# A nanobody against a DinB family protein

The target is a DinB family protein from Armatimonadota, possibly a single domain of it. The site is a mostly helical surface where hydrophobic side chains lie among charged ones.

Target: MLETYLDLLEMDYFEIGEAFKGLSDENVWKRPADSLLSVGEIAGHICYWEASRLAGGGGNLDGHAATDTDACRVSSPLIDSRFAYFPNTLATSPSEEHLAMTASDVFRELMRVHTESVAAFRESNPDLDSRAAGWPEDVTHKEKLKYLIFHVAYHTGQIYTARHLLGEKTVDN

Starting nanobody: EVQLVESGGGLVQAGGSLRLSCVASGITISNDYMAWYRQPPGNERDWVATILGSYTKYADSVKGRFTVSRDNAKNTLYLQMNSLEPEDTATYYCWDAVYDIWGQGTLVTVSS

Numbering is sequential along each chain, not an antibody scheme. All structures and binding effects here are computed, and none is measured at the bench. Mutations are always in the nanobody, and each variant is compared with the best design so far, the template.

## The rim and centre of the interface

The first variant is D32N/T56V/Y99D. D32 grazes target T115, T56 grazes target F14, and Y99 has no lasting contact. Introduce these mutations and predicted binding improves, so this becomes the template. The new residues remain just as peripheral, and their contacts do not explain the gain.

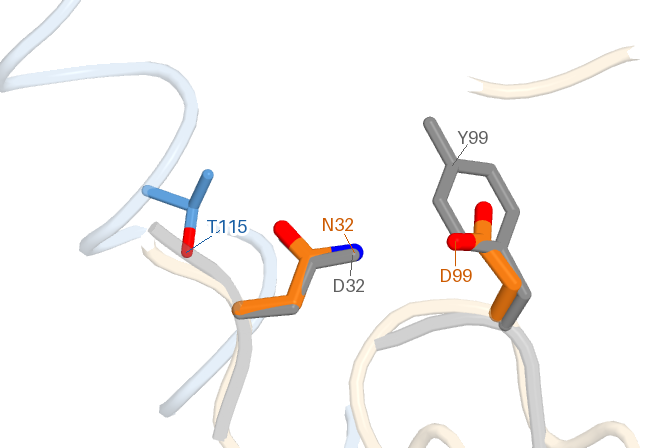
D32N and Y99D with target T115; close-ups show old side chains in gray, new ones in orange and target residues in blue. Here and below, any dashes link polar atoms that lie close in one sampled model; the text goes by what most predictions agree on, which may be fewer bonds.

Next is G53R/Y55H/K57H, all in CDR2. G53 brushes target E10. Y55 hydrogen-bonds to target D7 and lies against E10, M11 and F14, while K57 touches target F14 and pairs with E18. With these in place, predicted binding is much weaker, and no reliable pose emerges. Histidine may be too short for either job, or arginine may crowd position 53.

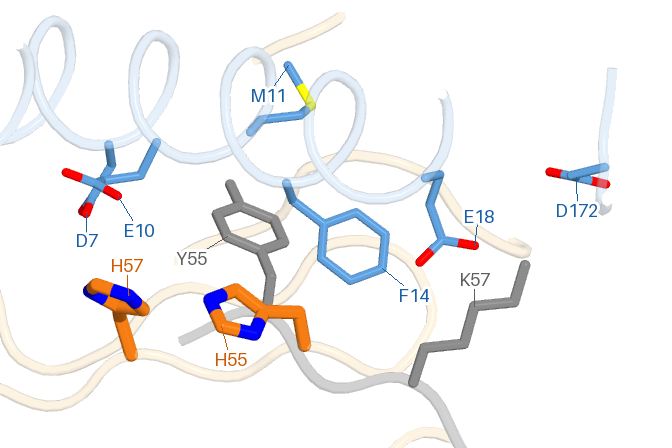
Y55H and K57H with target D7, E10, M11, F14, E18 and D172.

In N32K/V98I/D99N, the main contact at stake is V98 against target M111 and R112. N32 skims target T115 and D99 is free. There is reason to expect far weaker binding, and the placement is uncertain. Added positive charge near the target's arginines, or extra bulk at 98, could be responsible.

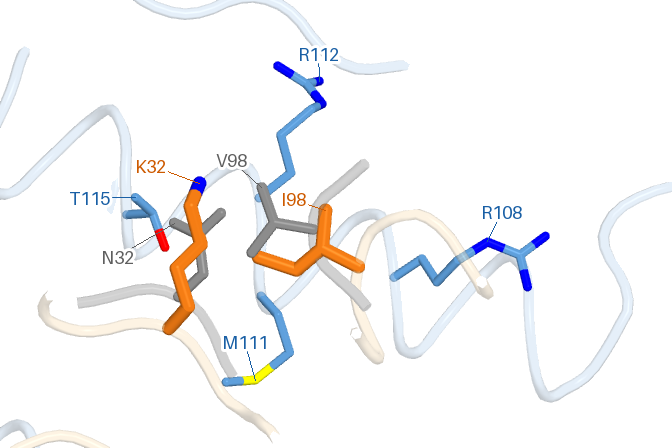
V98I and N32K with target R108, M111, R112 and T115.

Y33L/L52Y/D100N touches all three CDRs. Y33 rests on target G17, F107 and M111, L52 on target E10, Y13 and F14, and D100 forms a salt bridge with target R108. The prediction is a steep decline, with no dependable pose. Losing a ring and a charge while burying a hydroxyl offers several possible causes.

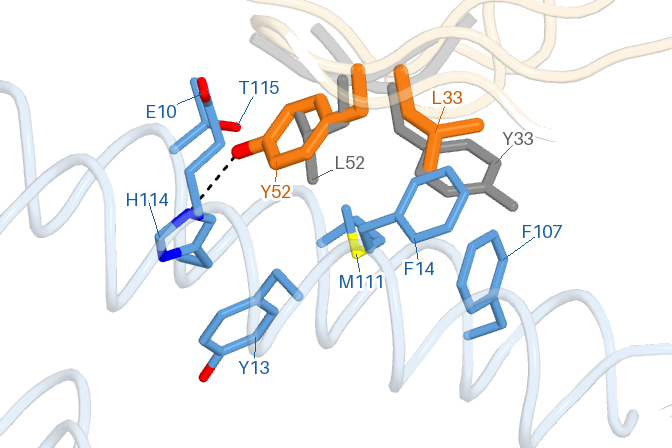
L52Y and Y33L with target E10, Y13, F14, F107 and M111.

L52W/Y55D replaces the leucine beside target Y13 and the tyrosine bonded to target D7. With both in place, modelled binding is much weaker and the complex is unresolved. Tryptophan may be too large, and aspartate would probably repel target D7 and E10.

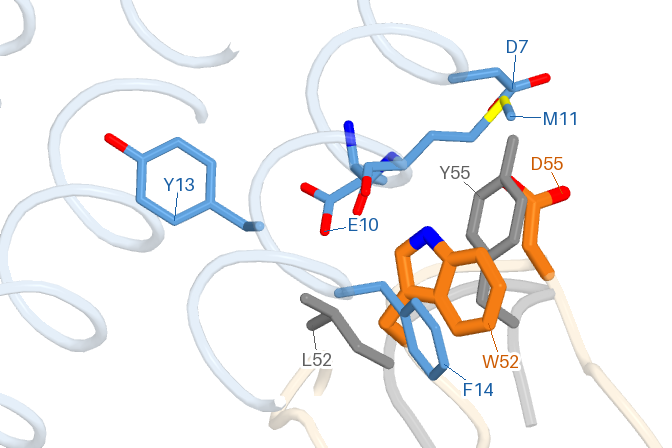
L52W and Y55D with target D7, E10, M11, Y13 and F14.

N31D/Y33W/V56T alters Y33, which lies over target G17, along with light contacts from N31 to target E10 and T115 and from V56 to target F14. Binding is expected to fall sharply, and no trustworthy pose forms. The larger ring may not fit, or D31 may repel target E10.

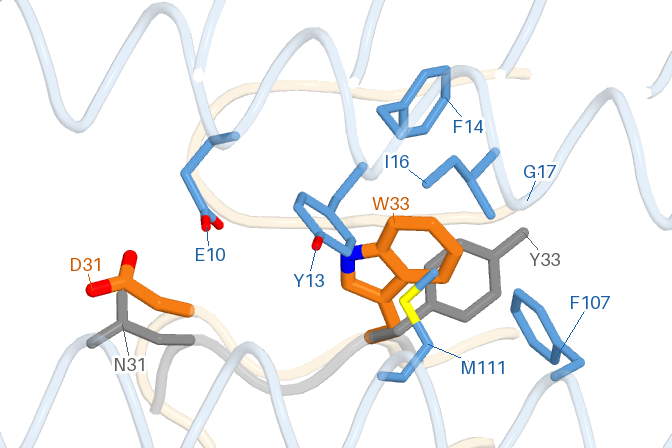
Y33W and N31D, laid onto the template's pose, with target E10, F14, G17, F107 and M111.

## CDR2 and the helix around target F14

L52F/K57R changes two residues touching target F14, one of which, K57, also pairs with target E18. Introduce the pair and predicted binding declines. Yet F52 additionally reaches target M111, R57 bridges target E18 and D172, and Y33 and the S54 backbone gain hydrogen bonds. D100 packs less against target R108, but the contacts hardly explain the decline.

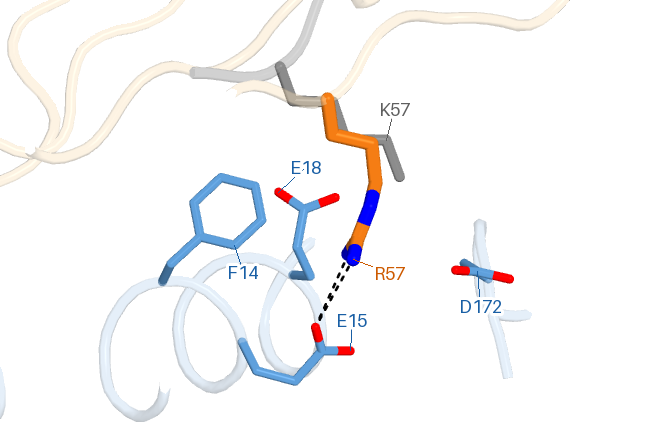
K57R with target F14, E15, E18 and D172.

N31R/Y55K puts positive charges in place of N31, which skims target E10, and Y55, which bonds to target D7. With these in place, computed binding is weaker. R31 pairs with target E10 but sits near target R122. K55 pairs with target D7 but loses tyrosine's hydrogen bonds and some packing, which the salt bridges apparently cannot repay.

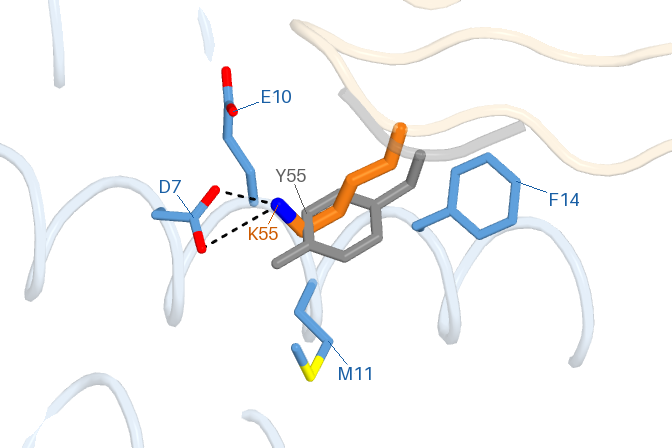
Y55K with target D7, E10, M11 and F14.

L52I/Y55F/V56K changes three neighbours of target F14, including the hydroxyl-bearing Y55. There is reason to expect weaker binding. I52 loses target E10, K56 stays marginal, and V98 picks up target T115. F55 keeps its packing but cannot hydrogen-bond to target D7, a plausible cost.

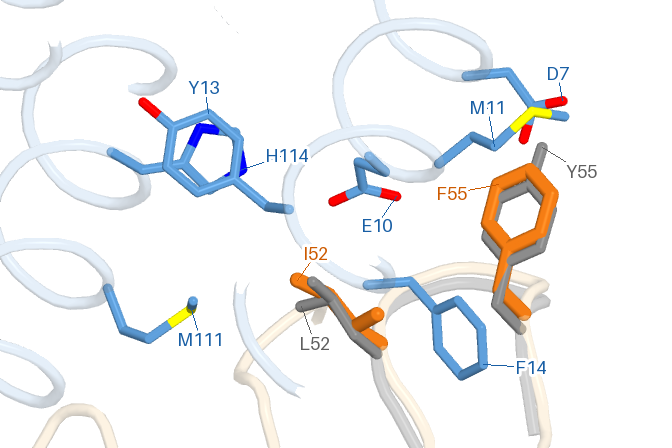
Y55F and L52I with target D7, E10, M11, Y13 and F14.

L52F/K57R/A97Q combines the earlier pair beside target F14 with a mutation of A97, which only brushes target F107 and R108. Introduce all three and predicted binding improves greatly, making this the template. The pose shifts. Q97 hydrogen-bonds to target K21 and the G17 backbone and rests on F107. F52 reaches target M111, R57 pairs with target E15 and D172, and Y33 leaves M111 and bonds to the target backbone at F14 and E18.

Because L52F/K57R alone scores as a loss, A97Q makes the difference in this background, probably by reaching polar partners that alanine cannot.

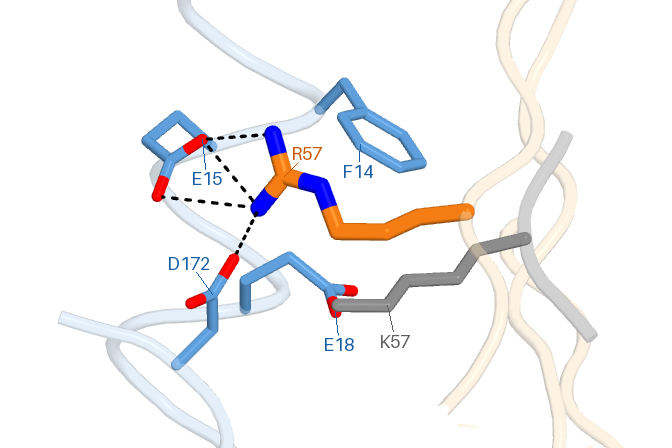
K57R with target F14, E15, E18 and D172.

Y55F/R57Y/D100S replaces the hydroxyl bonded to target D7, the arginine paired with target E15 and D172, and the aspartate now against target S104. With these in place, predicted binding is far weaker. S100 and S54 gain hydrogen bonds, but the D7 bonds and R57's salt bridges vanish. W47 also leaves target K21 and V171, and T50 loses its bond to target E18, suggesting a broadly loosened interface.

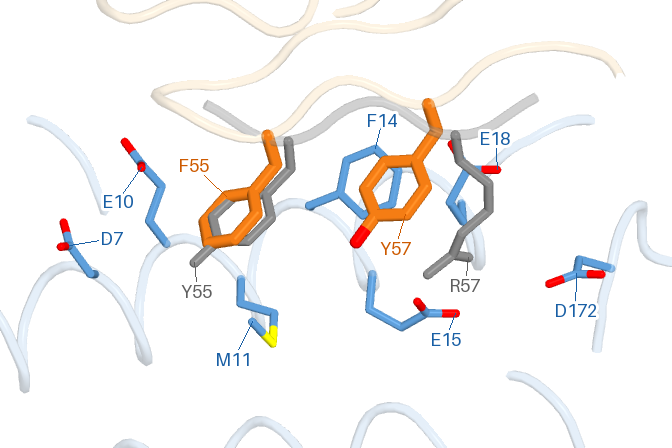
Y55F and R57Y with target D7, E10, M11, F14, E15 and D172.

## The nanobody's core and the surface from target D7 to K21

In M34F/V56T, M34 has no persistent target contact and V56 only grazes target F14. Binding is expected to strengthen, and both mutations join the template. Contacts at both positions are unchanged. Position 34 usually faces a nanobody's core, so phenylalanine might steady CDR1, though neither mutation is tested alone.

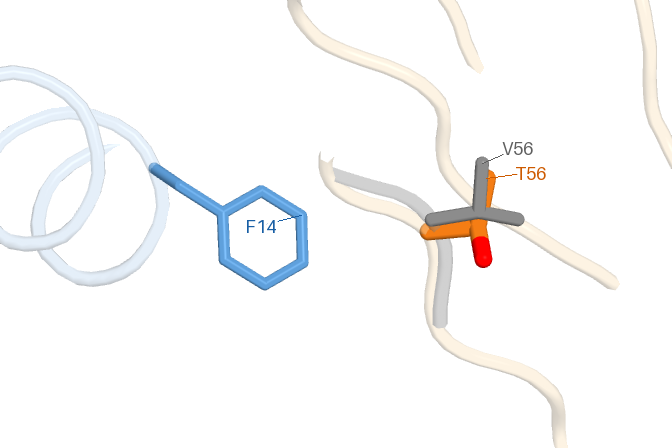
V56T with target F14.

T50L/F52T/D100T alters T50, hydrogen-bonded to target E18 and K21, F52, set among target E10, Y13, F14 and M111, and D100, beside target S104. Introduce these and predicted binding drops steeply, leaving no credible pose. Leucine cannot supply those hydrogen bonds, and threonine probably underfills the ring's space.

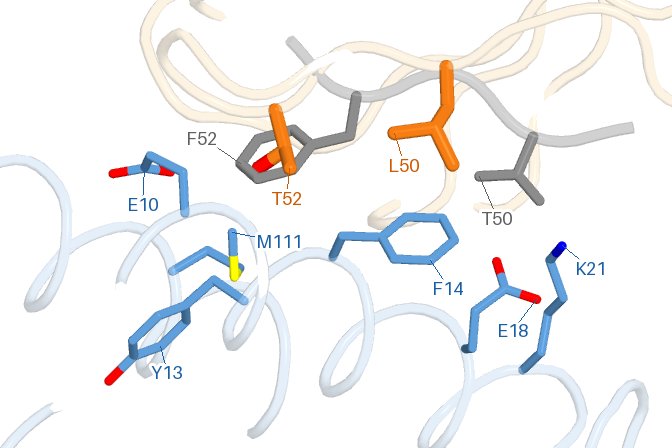
F52T and T50L with target E10, Y13, F14, E18, K21 and M111.

F52N/S54T/D99N replaces the same ring, plus residues that merely brush target D7 and R108. With these in place, modelled binding is weaker. N52 retains only target F14, T54 loses touch, and N99 remains marginal. Lost hydrophobic packing at 52 is the likeliest cause.

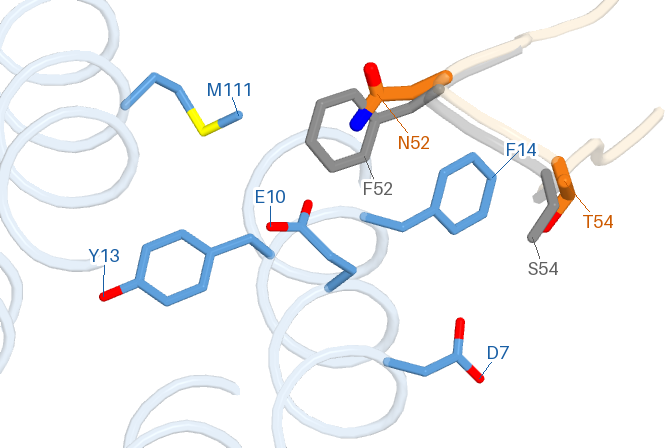
F52N and S54T with target D7, E10, Y13, F14 and M111.

Y55F/Q97A removes the groups that hydrogen-bond to target D7, G17 and K21. There is reason to expect much weaker binding, and the nanobody finds no settled position. This fits the earlier signs that both residues anchor it.

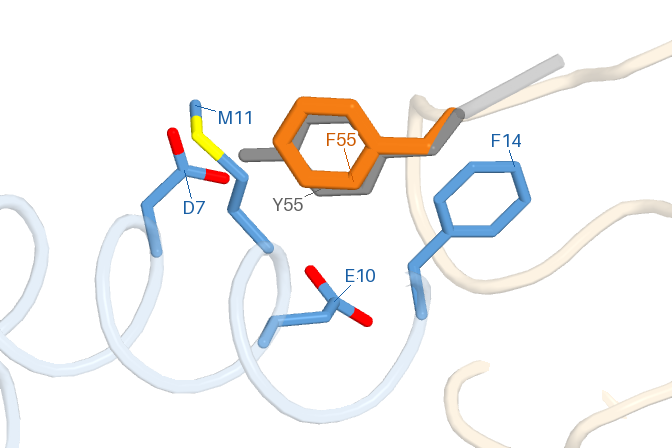
Y55F with target D7, E10, M11 and F14.

F52L/R57L/Q97E changes the ring reaching target M111, the arginine bridging target E15 and D172, and the glutamine bonded to target G17 and K21. The predicted result is a large decline, without a reliable pose. Leucine cannot form salt bridges, and glutamate cannot donate a hydrogen bond to a backbone carbonyl, so several losses may compound.

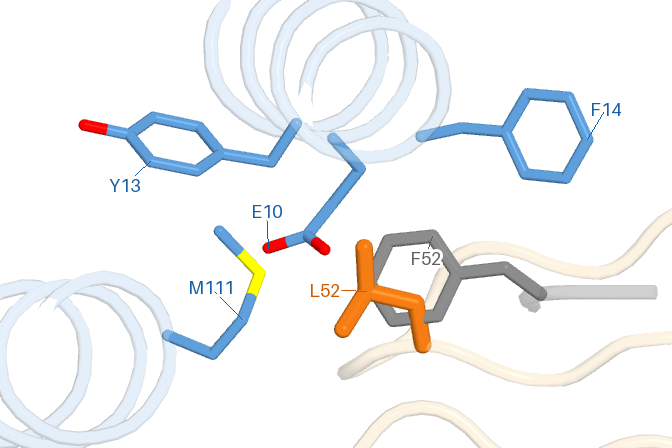
F52L with target E10, Y13, F14 and M111.

## The whole interface

The best design is the M34F/V56T variant, which differs from the start by D32N/M34F/L52F/K57R/A97Q/Y99D. Its modelled interface is confident, and its predicted binding is far stronger than the start's.

Final nanobody: EVQLVESGGGLVQAGGSLRLSCVASGITISNNYFAWYRQPPGNERDWVATIFGSYTRYADSVKGRFTVSRDNAKNTLYLQMNSLEPEDTATYYCWDQVDDIWGQGTLVTVSS

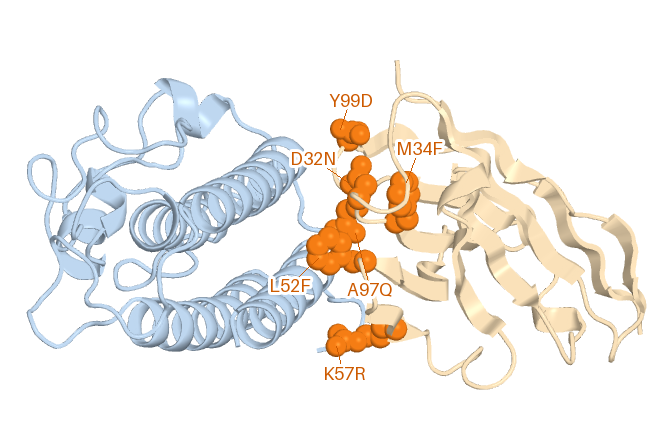
The final complex, with the target in pale blue, the nanobody in pale orange and side chains that differ from the start as orange spheres.

The predictions favor covering target F14 with nanobody Y33, F52 and Y55, and securing the surroundings with polar contacts. Position 55 suits tyrosine, whose hydroxyl reaches target D7. Position 57 suits a long positive side chain facing target E15 and D172. Position 97, the best-isolated gain, suits glutamine beside target G17 and K21, and F52 and R57 are favored only in its company. T50 supplies a small hydroxyl for target E18 and K21, while W47 and V98 add packing at the flanks.

Most mutations come in groups, so the warnings are tentative. The predictions discourage replacing Y33 or Y55, removing the charge at 57, putting small polar residues or rings larger than phenylalanine at 52, and trading packing and hydrogen bonds for extra salt bridges.